# A minibinder on the aromatic patch of ribosome-recycling factor

The surface of ribosome-recycling factor covered by this 90-residue minibinder is made of strands, loops and a little helix. It presents neighbouring tyrosines, a valine and a tryptophan, with polar groups among them.

Target sequence: MDEYKNIEEKMKKTVSVLKDELNTVRAGRANAAILDRITVDYYGVPTPINQLGTISVPEPRVIVIQPWDAQILKEIEKEIQKSDIGINPNNDGKVIRLVFPPLTEERRKELTKLAKKYGEDAKVAIRSIRRDGIEKKKAMKKNGEITEDDLKSAEKDIQNLTDKYIAEIDKLIEIKEKEILEV

Starting binder: NAELLRMVRHARQMVRMIDDRRTARRLMAHLNEIEREIRAGAASTRRERRNFRGHLQTLAPVASQLLQRQIRRNPGQGGKNRAIRALINQ

Predicted structure:
Amino acid sequence: MDEYKNIEEKMKKTVSVLKDELNTVRAGRANAAILDRITVDYYGVPTPINQLGTISVPEPRVIVIQPWDAQILKEIEKEIQKSDIGINPNNDGKVIRLVFPPLTEERRKELTKLAKKYGEDAKVAIRSIRRDGIEKKKAMKKNGEITEDDLKSAEKDIQNLTDKYIAEIDKLIEIKEKEILEV
Amino acid sequence: NAELLRMVRHARQMVRMIDDRRTARRLMAHLNEIEREIRAGAASTRRERRNFRGHLQTLAPVASQLLQRQIRRNPGQGGKNRAIRALINQ
């Protein structure tokens, strides 16, 4: 019965979309990956910052860049300033520090509300998939294609899938809300 | 420090093949400074050696990329280009 596999694939896709949406909810935590798309001209070659030195996150809102070659500090600073990351680098002659501002209480509320909205939309989609699956099985029973016992078993199986993916959605939202509170 | 000095030697071989005299001089001067520091004992700790390794692992690919661009711009220098490809593949 490929139909249960098809239902689960739709539910998995719904959760995958939620994960992508939650990744767009920026919690303000320092993440070295924000630097991955910035290159610096090093001897005429565009070179990623992570190849020019060590990138560390010593504190939740702080990124430190320590280049192998101290002579490139000003160029790294300049490229970060030109980028769209929105953080003004602090160059002390040895390292570059990026300090992310703390979230305001208003911003925390906005991000929490947005995350909850994405979660509820995903749950609505899961319940719609459940409804369509159950309605199809009820029509099959009415047409004589399956028995009453087959229908009861199918309803239970579809509900078990629904509960599984609702729980997954709840877990994802809880993790994101915790991330927002820790920043 | 034999590994670090091998890395320096390999990078020097590549830099000597760079046609752009200004860039080659700057890179060679940089490699000379790195070698002097290694020989003077500045690569004694694990952290110090990691820093020099990281530095050389940045400079060598830069030299390699410059040479690959040079080969594309100068296809008629077959003998030199074969020597360059051999160095890059080491």
């Amino acid at each position: 019965m490929d139909e249960y596999k098809n239902i689960e694939e739709k539910m998995k896709k719904t959760v995958s979309v939620l994960k992508d949406e939650l990744n767009t909810v920026r919690a303000g935590r320092a993440n070295a990956a924000i630097l991955d798309r910035i290159t610096v001209d090093y001897y005429g070659v565009p070179t990623p910052i992570n190849q020019l030195g060590t990138i560390s996150v010593p504190e939740p809102r702080v990124i430190v860049i320590q280049p192998w070659d101290a002579q490139i500090l000003k160029e790294i600073e300049k490229e970060i300033q030109k980028s769209d990351i929105g953080i003004n680098p602090n160059n002390d002659g040895k390292v570059i520090r990026l300090v992310f501002p703390p979230l305001t209480e208003e911003r925390r509320k906005e991000l929490t509300k947005l995350a909850k909205k994405y979660g509820e939309d995903a749950k609505v989609a899961i319940r719609s998939i459940r409804r369509d699956g159950i309605e199809k099985k009820k029509a099959m029973k009415k047409n004589g294609e399956i028995t009453e016992d087959d229908l009861k078993s199918a309803e239970k199986d579809i509900q078990n899938l629904t509960d599984k993916y609702i729980a997954e959605i709840d877990k994802l939202i809880e993790i994101k809300e915790k991330e927002i509170l820790e920043v | 420090n034999a590994e670090l000095l091998r890395m320096v030697r390999h990078a020097r071989q590549m830099v000597r093949m760079i046609d752009d005299r200004r860039t080659a001089r700057r890179l060679m001067a940089h490699l000379n400074e790195i070698e002097r520091e290694i020989r003077a004992g500045a690569a004694s700790t694990r952290r110090e050696r990691r820093n020099f390794r990281g530095h050389l692992q940045t400079l060598a690919p830069v030299a390699s990329q410059l040479l690959q661009r040079q080969i594309r711009r100068n296809p008629g220098q077959g003998g030199k280009n074969r020597a360059i490809r051999a160095l890059i593949n080491q």

The structures are models, and every effect on binding described here comes from a calculation on the interface, not from a measurement.

At the start, binder helix 2 gathers R26, L27 and H30 around target Y43. Binder helix 3 runs from N51 and H55, beside target W68, through T58 and L59, over target Y42, to V62, Q65 and L66, against target V45. Each mutant is compared with the reference, the best design so far.

## Helix 3 along target V45, Y42 and W68

L66F gives a large predicted loss. The binder's leucine rests against target V45, and with phenylalanine there the model finds no reliable way to dock the binder. The ring may be too bulky for this end of the interface.

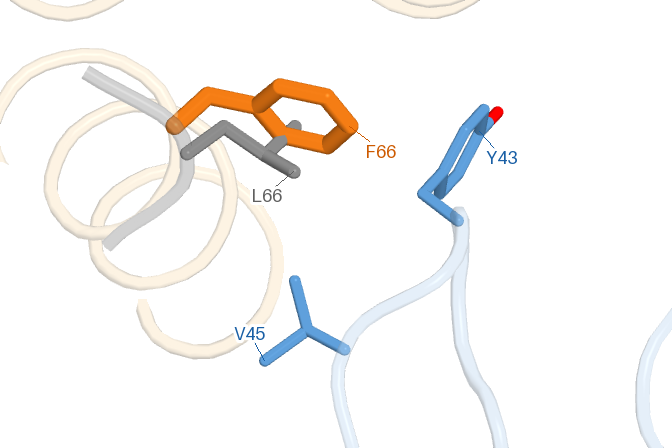
L66F beside target Y43 and V45, with the old side chain in gray, the new one in orange and target residues in blue. Here and below, any dashes link polar atoms that lie close in one sampled model; some don't hold up in repeat predictions, and the text doesn't count them.

L59F ranks far lower than the reference. Binder L59 lies against target Y42 and Y43, whereas the mutant's placement is uncertain. A rigid ring probably cannot fit against the tyrosines as leucine does.

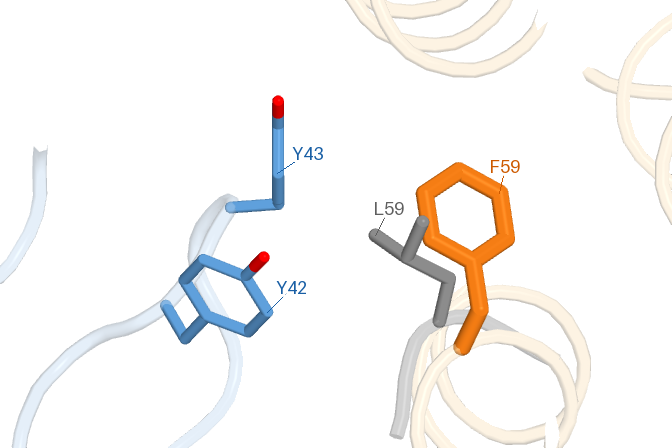
L59F, laid onto the earlier design's pose, with target Y42 and Y43.

T58V comes out ahead in the prediction and becomes the reference. The threonine touches target Y42 and L52 and hydrogen-bonds to the backbone of target Q51. Valine, similar in size but without the hydroxyl, gives up that bond and sits against target Y42, Q51 and W68. Nearby, binder H55 gains a hydrogen bond to target Y42, while binder N51 loosens from target W68. The gain could reflect either the nonpolar side chain or this local rearrangement.

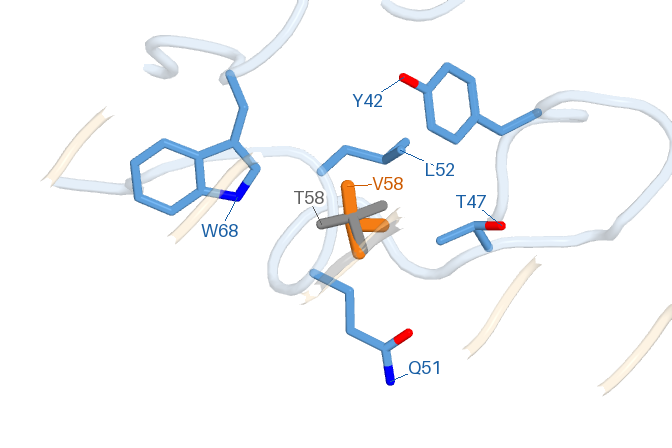
T58V among target Y42, T47, Q51, L52 and W68.

With L59M, the design is less likely to bind, by the model. Methionine only grazes target Y42 and loses leucine's contact with target Y43. Together with the phenylalanine result, this suggests that the site needs leucine's branched shape as well as its hydrophobicity.

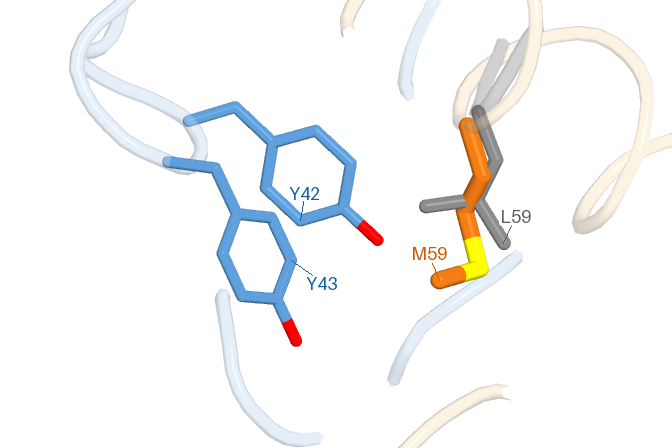
L59M next to target Y42 and Y43.

N51P ranks lower. Proline lies more closely against target W68 than the asparagine does, but binder V58 loses its own contact with that ring. Proline restricts the backbone and lacks an amide hydrogen, so it may disturb helix 3.

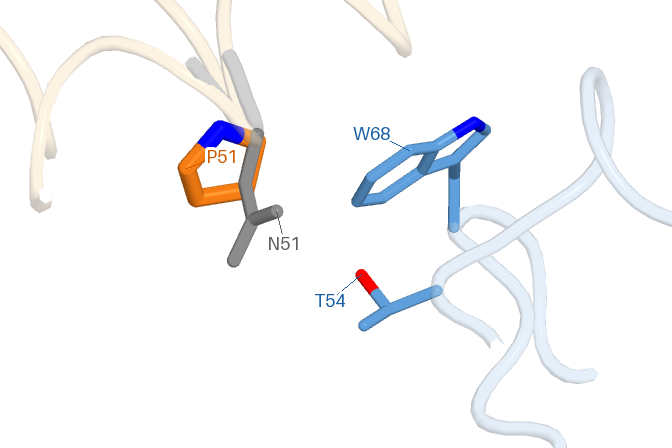
N51P near target T54 and W68, with the old binder laid onto the new pose.

## The target loops carrying Y43 and W68

R26V, in helix 2, falls far behind in the prediction. The arginine lies against target Y43, and the valine mutant has no dependable docked arrangement. Arginine's long chain and flat guanidinium group suit an aromatic ring, which a short valine probably cannot reach.

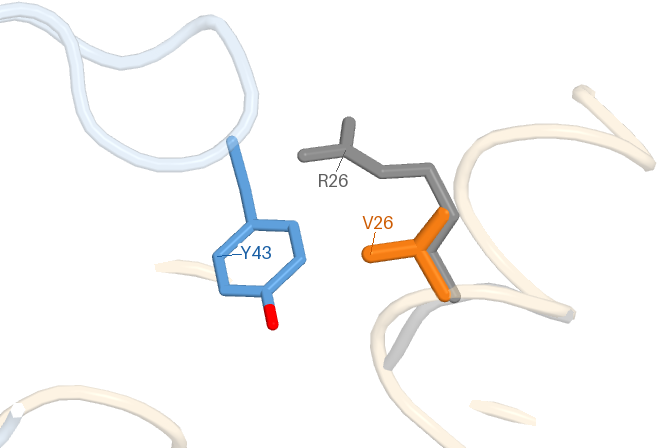
R26V, laid onto the earlier design's pose, beside target Y43.

N51F/H55W, in helix 3, brings a predicted gain, and both substitutions are carried forward. Phenylalanine rests on target W68, which asparagine only brushed. Tryptophan preserves histidine's hydrogen bond to target Y42 and its contacts with target W68 and D69. Elsewhere, binder H30 gains a hydrogen bond to target D69, while binder V58 and L59 lose touch with target W68 and Y43, respectively. Larger rings plausibly cover the target's tryptophan better, but neither substitution can be credited alone.

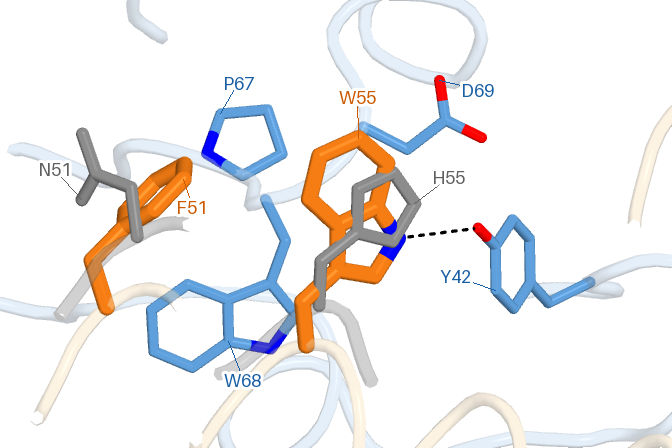
N51F/H55W with target Y42, P67, W68 and D69.

For L27F/H30Y, the prediction is a large loss. In the reference, both binder residues touch target Y43, and H30 hydrogen-bonds to target Y43 and D69. The mutant cannot be placed with confidence. Enlarging both side chains may crowd the target's tyrosine, though either could be responsible.

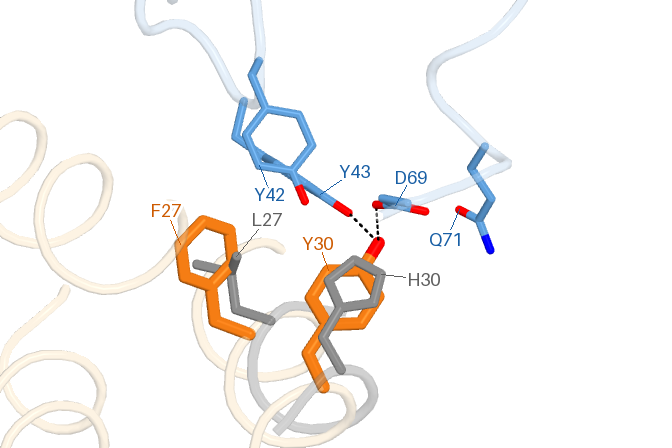
L27F/H30Y with target Y42, Y43, D69 and Q71.

F51I comes out behind in the prediction. Isoleucine touches target W68 as phenylalanine does, so the contacts do not explain the loss. One possibility is that a β-branched side chain sits poorly at this point in helix 3.

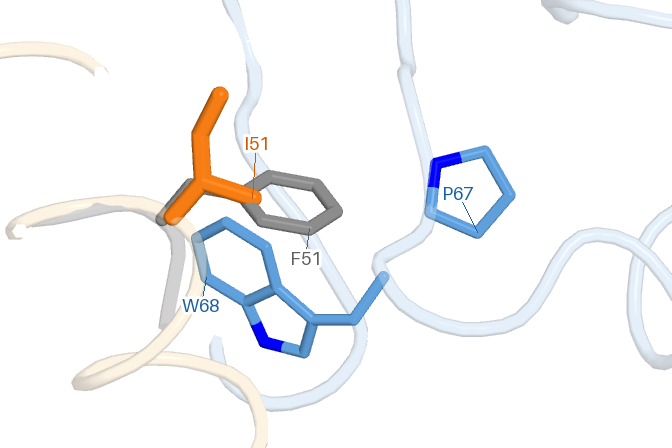
F51I beside target P67 and W68.

L27I/H30V ranks lower than the reference. Isoleucine keeps the contact with target Y43, and binder T23 now meets that ring too, but valine only skims target Y43 and D69. Losing histidine's hydrogen bonds is a likely cause, although the paired substitutions leave this unproven.

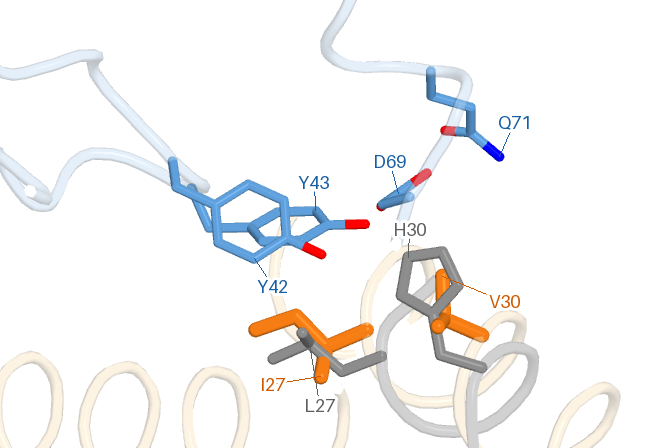
L27I/H30V with target Y42, Y43, D69 and Q71.

## Helix 3 between target T47 and W68

P61W makes the design more likely to bind, by the model, and joins the reference. The proline has no persistent contact with the target, whereas tryptophan reaches across strand residues V45 and T47 of the target. Binder L59 regains target Y43, while binder H30 loses its packing against that ring and its bond to target D69. The indole probably helps by burying more surface, and removing a proline from within the helix may also contribute.

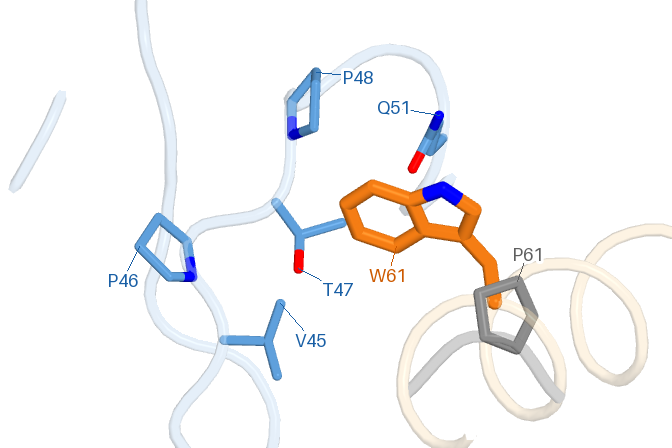
P61W with target V45, P46, T47, P48 and Q51.

The reversion V58T leaves the ranking about the same, so valine stays. Valine touches target Y42 and Q51. Threonine touches target Y42 and W68, and hydrogen-bonds to W68 and the Q51 backbone. These bonds may just repay the cost of burying a hydroxyl, and valine's earlier advantage seems to depend on the surrounding residues.

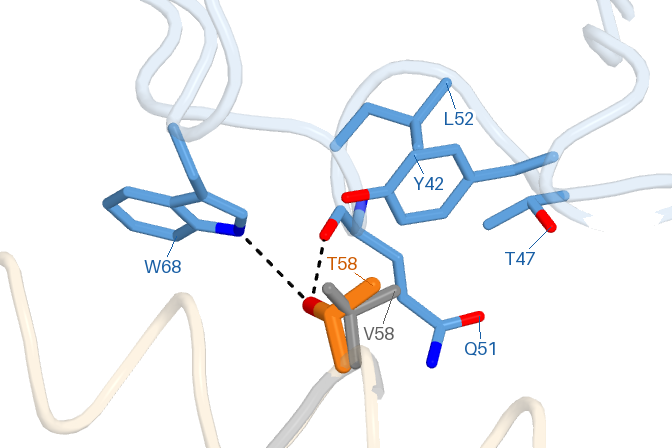
V58T among target Y42, T47, Q51, L52 and W68.

F51D/V58T comes out roughly level in the prediction and is not kept. Aspartate still lies against target W68, and threonine bonds to the backbone of target Q51, but the backbone of binder G54 loses a hydrogen bond to target W68. The changes may offset one another, or each may matter little.

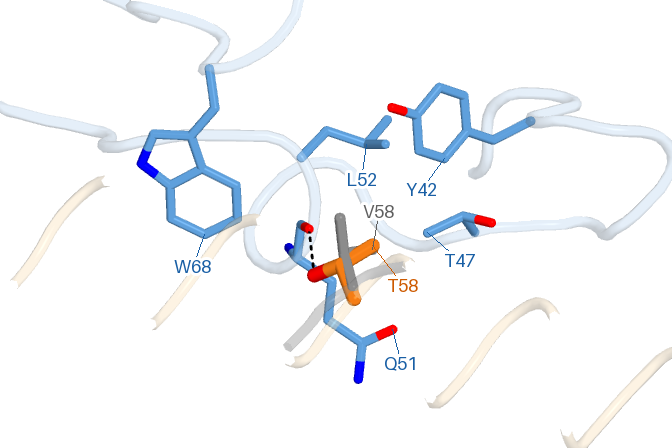
The V58T substitution of this mutant, with target Y42, T47, Q51, L52 and W68.

F51D alone gives no clear predicted change, and phenylalanine remains. Aspartate makes only glancing contact with target T54 and W68. Binder G54 loses its bond to target W68 and binder L59 its contact with target Y43, while binder H30 recovers its packing against target Y43 and its bond to target D69. The phenyl ring thus looks dispensable here, which hints that H55W mattered more in the earlier pair.

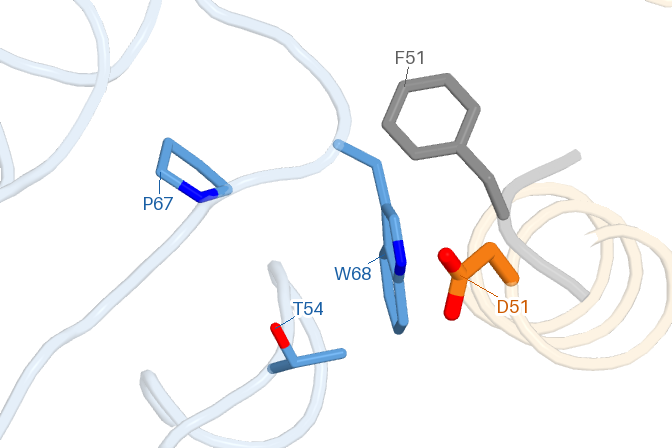
F51D near target T54, P67 and W68.

V58T/V62I ranks about level with the reference, which is retained. Threonine again bonds to target W68 and the target Q51 backbone. Isoleucine extends binder position 62 from target V45 to target Y42 and Y43 as well, while binder G54 loses its bond to target W68. The added contacts bring no net predicted benefit, perhaps because of that trade.

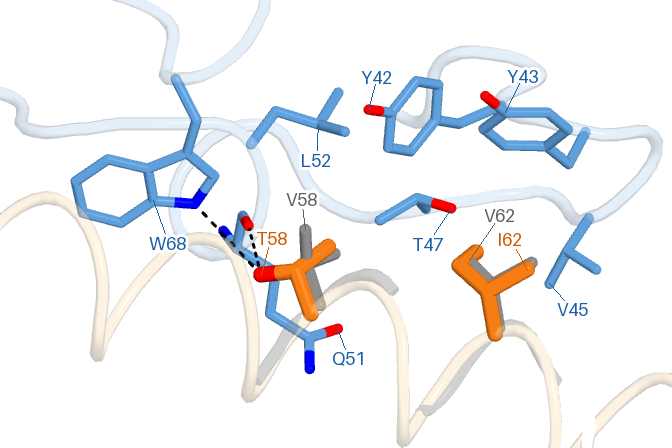
V58T/V62I with target Y42, Y43, V45, Q51 and W68.

## The whole interface

The best design carries N51F/H55W/T58V/P61W and ranks far higher than the start, with a confidently predicted interface.

Final binder: NAELLRMVRHARQMVRMIDDRRTARRLMAHLNEIEREIRAGAASTRRERRFFRGWLQVLAWVASQLLQRQIRRNPGQGGKNRAIRALINQ

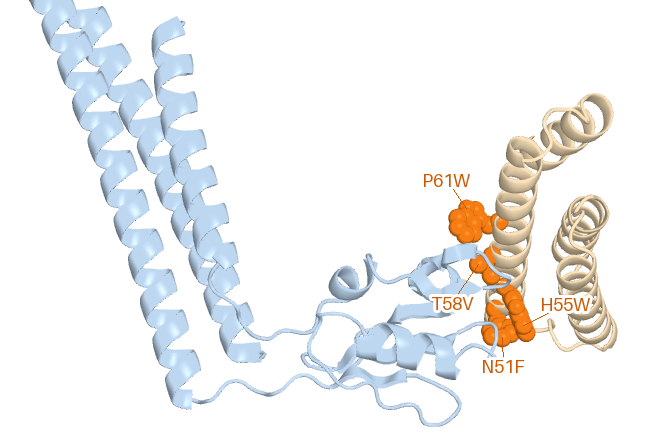
The final complex, with the target in pale blue, the binder in pale orange and side chains that differ from the start as orange spheres.

The predictions favor a binder that surrounds target Y42 and Y43 closely. That means a long arginine at binder position 26, leucines at 27 and 59, and a hydrogen-bonding histidine at 30, although 27 and 30 were only changed together. Tryptophan at binder 55 combines a hydrogen bond to target Y42 with packing against target W68. Over the strand, tryptophan at binder 61 covers target V45 and T47, alongside binder V62, Q65 and L66. Hydrogen bonds from the binder G54 backbone to target W68, and from binder R69 to the target G44 backbone, complete the interface.

In this final setting, the model accepts valine or threonine at binder 58, phenylalanine or aspartate at 51, and isoleucine at 62 when paired with threonine at 58. It disfavors proline or isoleucine at 51, methionine at 59, and the isoleucine and valine pair at 27 and 30. The largest predicted losses come from shortening binder R26 to valine, putting phenylalanine at 59 or 66, or placing larger aromatic side chains at 27 and 30 together.